A methionine on an exposed strand marks this site on the target, a fluoroacetyl-CoA-specific thioesterase-like domain-containing protein from the Terrabacteria group. The binder is a 112-residue nanobody. All structures are models, and every effect on binding is computed from the predicted interface rather than measured.

Target sequence: MLSAGTTNTEEIMVSDSNTALSMGSGTLRVFATPAMIALMEGTAAQSVEPLLEKGQTTVGTEISIKHVSASPVGAHIRCESTLTEVNDRALTFEVKAYDNAGLIGEGTHHRFIVDAAKFYKKATGKLA

Starting nanobody: EVQLVESGGGLVQAGGSLRLSCVASGITVSRSSLAWYRQPPGNERDWVATINSVMISYADSVKGRFTVSRDNAKNTLYLQMNSLEPEDTATYYCWDFKNDIWGQGTLVTVSS

Numbering runs sequentially along each chain and follows no antibody scheme. The methionine, M13, belongs to a target strand spanning E10 to V14, followed by a loop from S15 to N18. Nearby, target residues A38, L39, G42 and Q46 form a helical face. The nanobody meets both surfaces mainly through CDR2, with further contacts from CDR1, CDR3 and the framework. Each mutant is made from, and compared with, the best design so far, called the incumbent.

When V54M is put into CDR2, predicted affinity falls sharply. Binder V54 rests against target A38, L39 and G42, whereas the methionine mutant cannot be placed on the target with confidence. The longer side chain may not fit where the loop approaches the helix so closely.

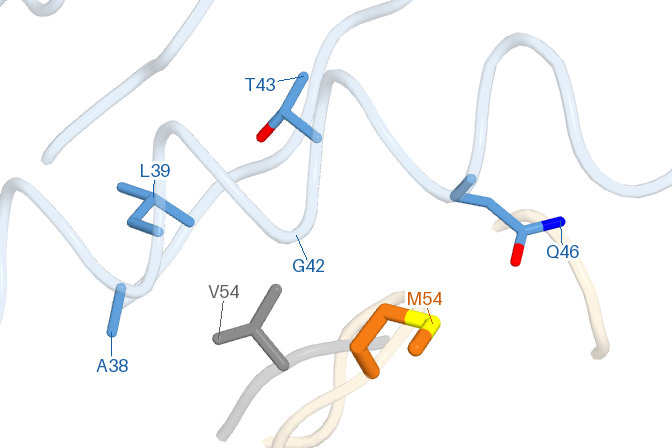
V54M beside target A38, L39, G42, T43 and Q46, with the old side chain in gray, the new one in orange and target residues in blue. In every panel, a dashed line is a polar contact in that particular model; the discussion ignores those that don't recur across predictions.

Swapped into the incumbent, I56L severely impairs modelled binding. Binder I56, in CDR2, only grazes target I12 and S17, yet the leucine mutant yields no reliable complex. Such light contacts do not explain the loss. Moving the side-chain branch away from the beta carbon may disturb the shape of CDR2.

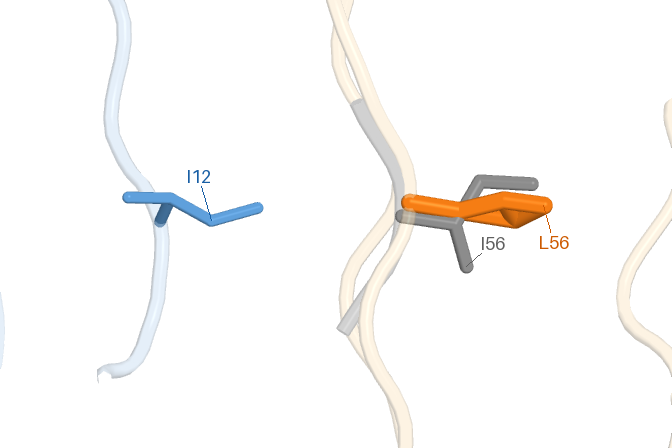
I56L with target I12.

In the presence of T50S, predicted binding appears enhanced. Binder T50, in CDR2, leans against target I12, while serine instead forms a hydrogen bond to the backbone of target M13. Binder F97 in CDR3 also gains contact with M13. Removing the methyl group plausibly lets the hydroxyl reach the strand. T50S is carried forward.

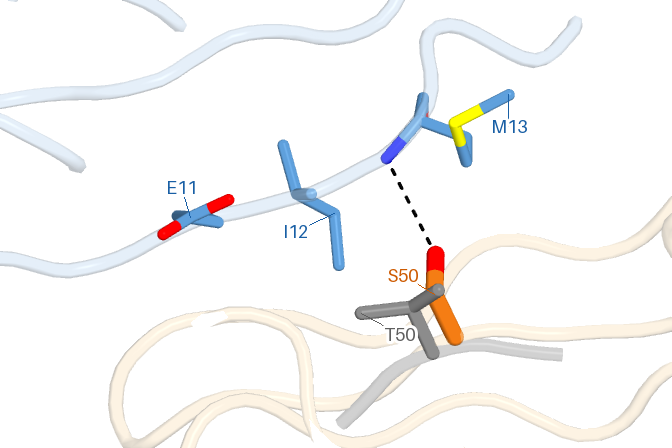
T50S with target E11, I12 and M13.

With I56V in the binder, predicted affinity holds. The faint contacts of isoleucine with target I12 and S17 give way to a backbone hydrogen bond with S17, without net benefit. Valine, unlike leucine, keeps the beta branch, which may be why it is tolerated. The incumbent retains I56.

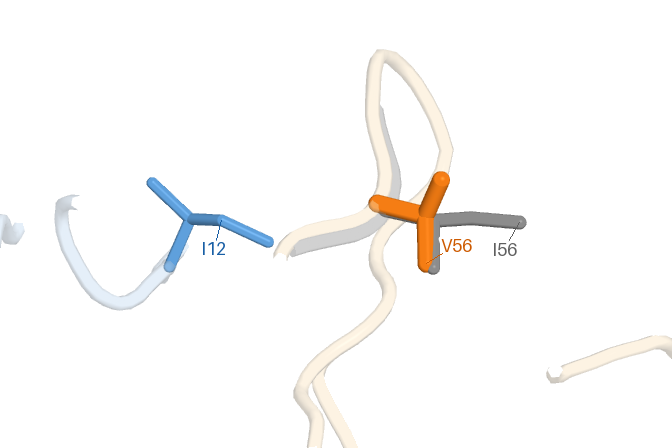
I56V with target I12.

Introduced into CDR2, Y58V boosts computed binding. Tyrosine and valine both only brush target S15, but framework residue K63 of the binder now forms a salt bridge with target D16. The benefit is probably indirect, with the smaller side chain allowing this edge of the nanobody to settle against the target loop. Y58V joins the incumbent.

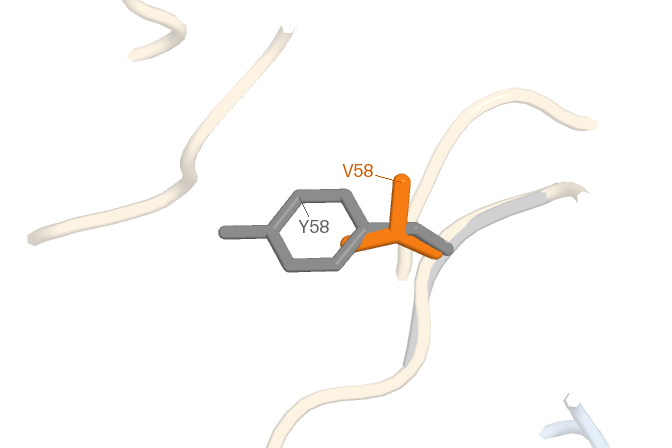
Y58V, with no target residue near enough to be drawn.

When I56V is added to this new incumbent, predicted binding appears unaffected. Either side chain makes only marginal contact with target I12 and S17. Binder R31 picks up a contact with target P50, to no evident advantage, and the mutation is not kept.

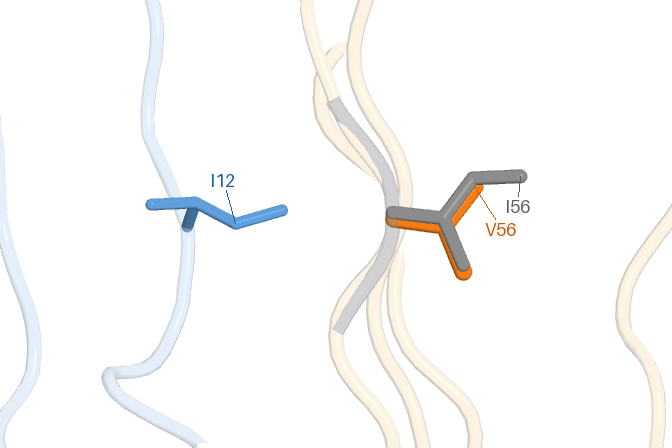
I56V with target I12, in the design carrying T50S and Y58V.

With V54S, predicted affinity falls. Valine fits against target A38, L39 and G42, but serine merely skims A38 and G42 and no longer reaches L39. Binder S33 in CDR1 also loses its hydrogen bond to target E10. A small polar side chain seems to leave this nonpolar patch poorly covered.

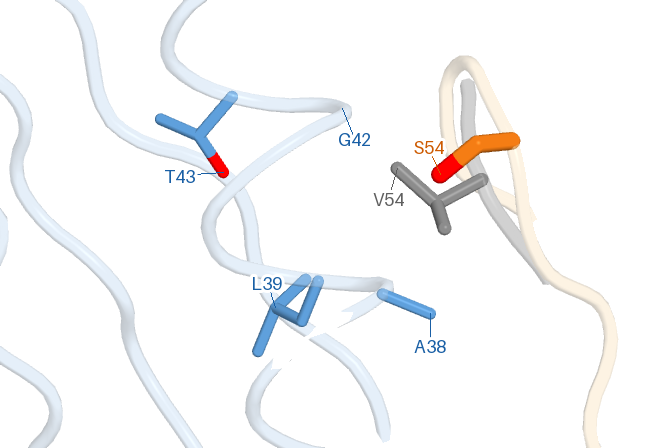
V54S with target A38, L39, G42 and T43.

Placed in CDR1, R31L impairs modelled binding. Leucine lies against target Q46 just as arginine does, so the contacts do not account for the decline. Arginine's reach or positive charge may matter at this polar edge of the site.

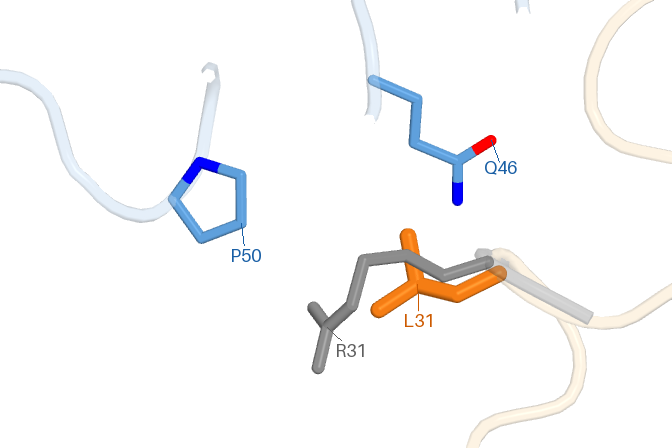
R31L with target Q46 and P50.

In the presence of V54T, predicted binding appears greatly diminished. Threonine keeps valine's contact with target G42 but gives up A38 and L39. Elsewhere, binder S33 loses its hydrogen bond to target E10, binder S50 loses its bond to the target M13 backbone, and binder K63 sits less snugly against target D16. Because threonine has nearly the shape of valine, the result suggests that the patch needs nonpolar character as well as the proper size. Why it fares worse than serine is unclear.

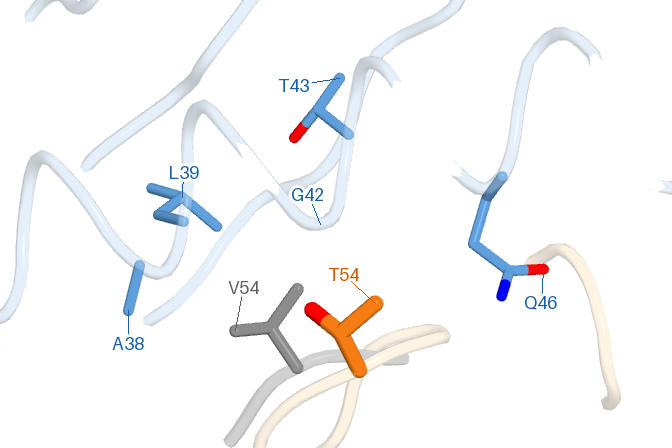
V54T with target A38, L39, G42, T43 and Q46.

When R31Y is put into the binder, predicted affinity drops steeply. Tyrosine preserves the contact with target Q46, but the hydrogen bond from binder S50 to the target M13 backbone disappears. Like leucine, tyrosine lacks arginine's charge and flexibility, and its ring may also shift the nanobody on the site.

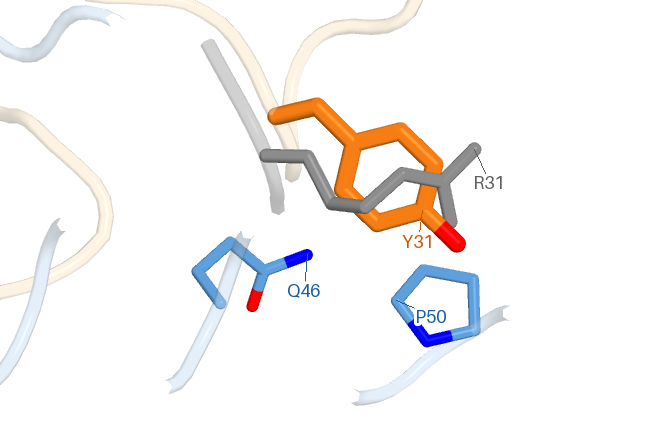
R31Y with target Q46 and P50.

Swapped into CDR2, S57I badly impairs computed binding. Binder S57 nestles against target I12 and donates or accepts a hydrogen bond at the backbone of target M13. With isoleucine, the model finds no dependable binding arrangement. The added bulk and missing hydroxyl probably both conflict with a close approach to the strand.

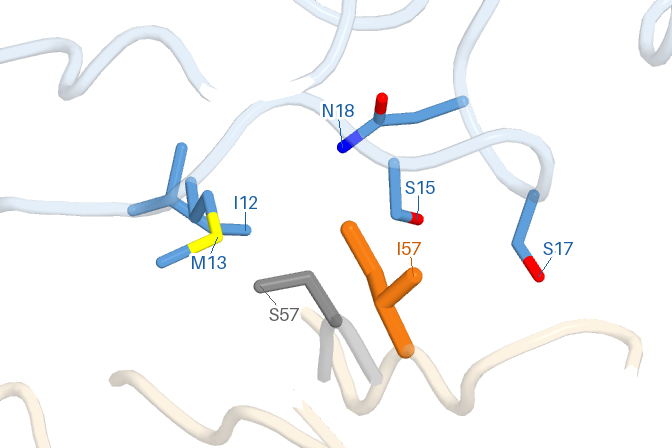
S57I with target I12, M13, S15, S17 and N18.

With S53N in CDR2, predicted binding appears diminished. Asparagine keeps serine's hydrogen bond to target E10 and adds close contact with target E10 and Q46, while binder I56 gains a backbone hydrogen bond to target S17. These gains do not explain the outcome, although the larger amide may crowd the space between strand and helix.

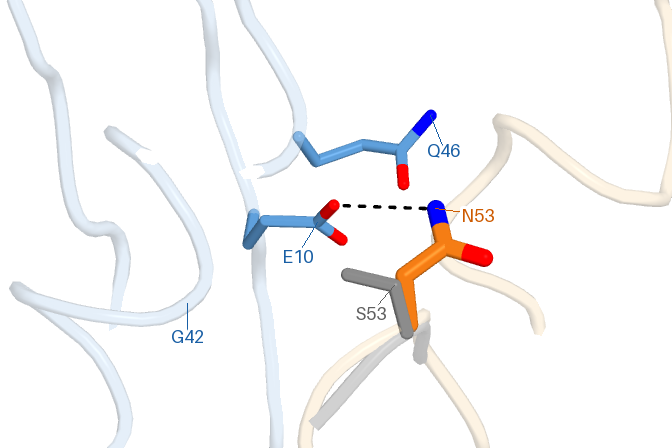
S53N with target E10, G42 and Q46.

When S57V is introduced, predicted affinity falls sharply. Valine touches target I12 and S15 but lacks serine's hydrogen bond to the target M13 backbone, and binder S50 loses its own bond there. Binder K63 loses its salt bridge and close contact with target D16, which now lies against the like-charged binder D60. Together with S57I, this suggests that a branched, nonpolar residue here disrupts pairing with the strand.

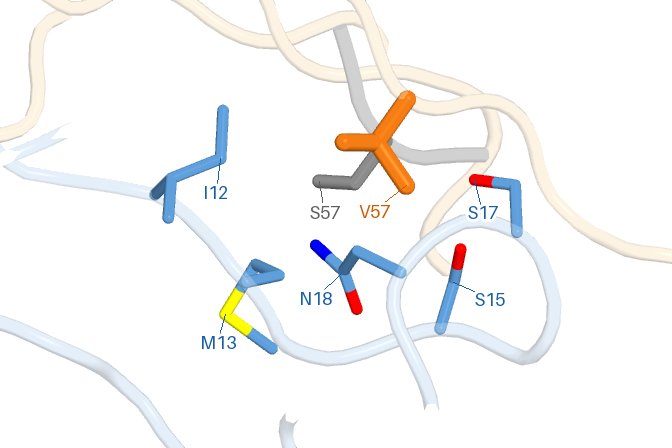
S57V with target I12, M13, S15, S17 and N18.

Swapped into CDR3, D100K boosts modelled binding. Neither aspartate nor lysine makes a persistent contact with the target, so direct interactions offer no explanation. The charge reversal may suit a site bearing the acidic target residues E10, E11 and D16, or it may alter the CDR3 conformation. D100K is carried forward.

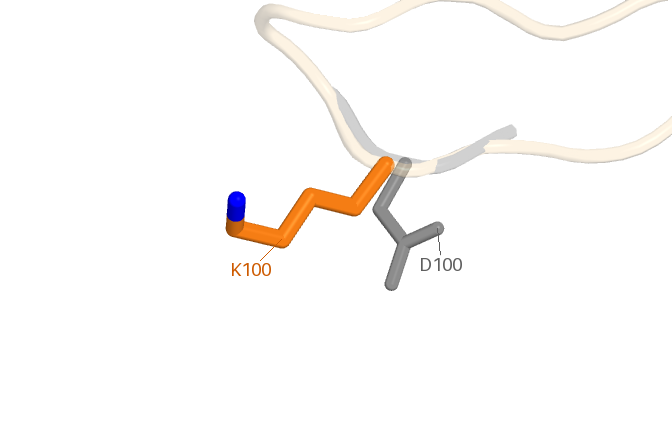
D100K, with no target residue near enough to be drawn.

In the presence of the reversion V58Y, predicted binding appears diminished. In the current incumbent, binder V58 makes a backbone hydrogen bond with target S15, whereas tyrosine only grazes that residue. This agrees with the earlier inference that the smaller side chain lets the chains approach more closely, and V58 stays.

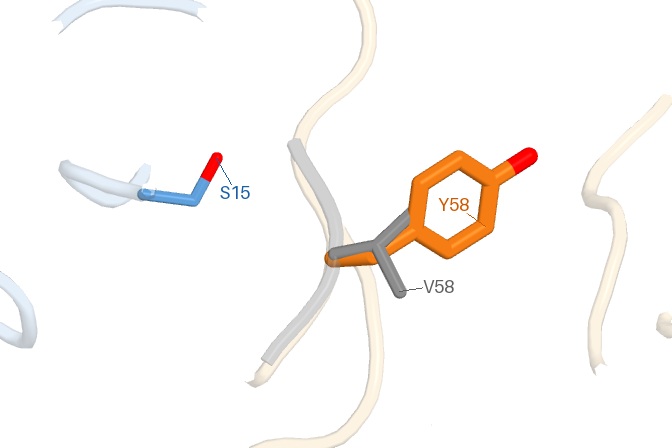
V58Y with target S15.

With I56V put into the design carrying D100K, predicted affinity again holds. Valine, like isoleucine, has only slight contact with target I12 and S17, so the extra carbon of isoleucine seems to contribute little. The incumbent is unchanged.

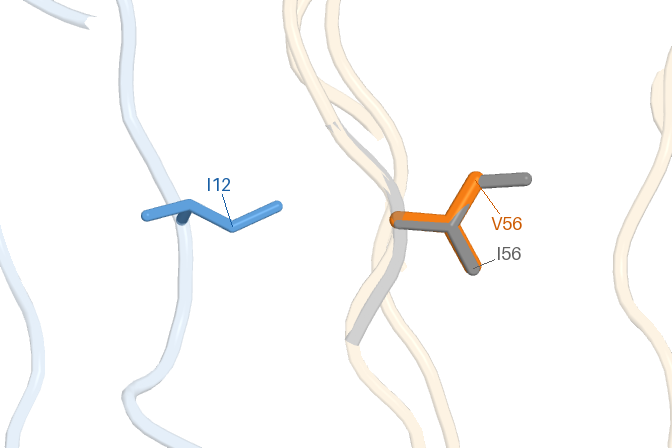
I56V with target I12, in the design carrying T50S, Y58V and D100K.

The best design overall combines T50S, Y58V and D100K. It is predicted to bind far better than the starting nanobody, and its interface is modelled with confidence.

Final nanobody: EVQLVESGGGLVQAGGSLRLSCVASGITVSRSSLAWYRQPPGNERDWVASINSVMISVADSVKGRFTVSRDNAKNTLYLQMNSLEPEDTATYYCWDFKNKIWGQGTLVTVSS

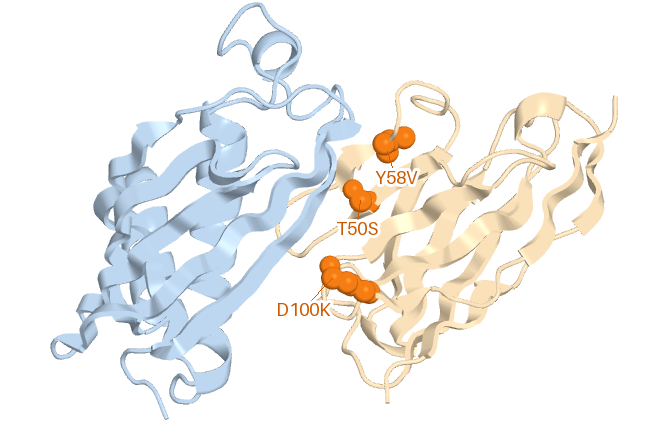
The whole final complex, with the target in pale blue, the binder in pale orange and side chains that differ from the start as orange spheres.

For this target, the predictions favor small polar side chains along the strand. Binder S50 and S57 hydrogen-bond to the backbone of target M13, binder S33 and N52 to the backbone of target E11, and binder S33 and S53 to target E10. Nonpolar contacts surround these bonds, with binder W47 and F97 against target M13 and binder M55 against target I12 and L39. Of these positions, only 50, 53 and 57 are tested by mutation, and each does best with serine. The helical patch of target A38, L39 and G42 favors a compact, nonpolar valine at binder position 54.

At the margins of the interface, the predictions favor arginine at binder position 31, isoleucine or valine at 56, valine at 58 and lysine at 100. The final model also pairs binder D60 with target R29 and binder K63 with target D16 in salt bridges. They disfavor longer or polar residues at binder position 54, branched nonpolar residues at 57, leucine at 56, asparagine at 53, tyrosine at 58, and leucine or tyrosine at 31.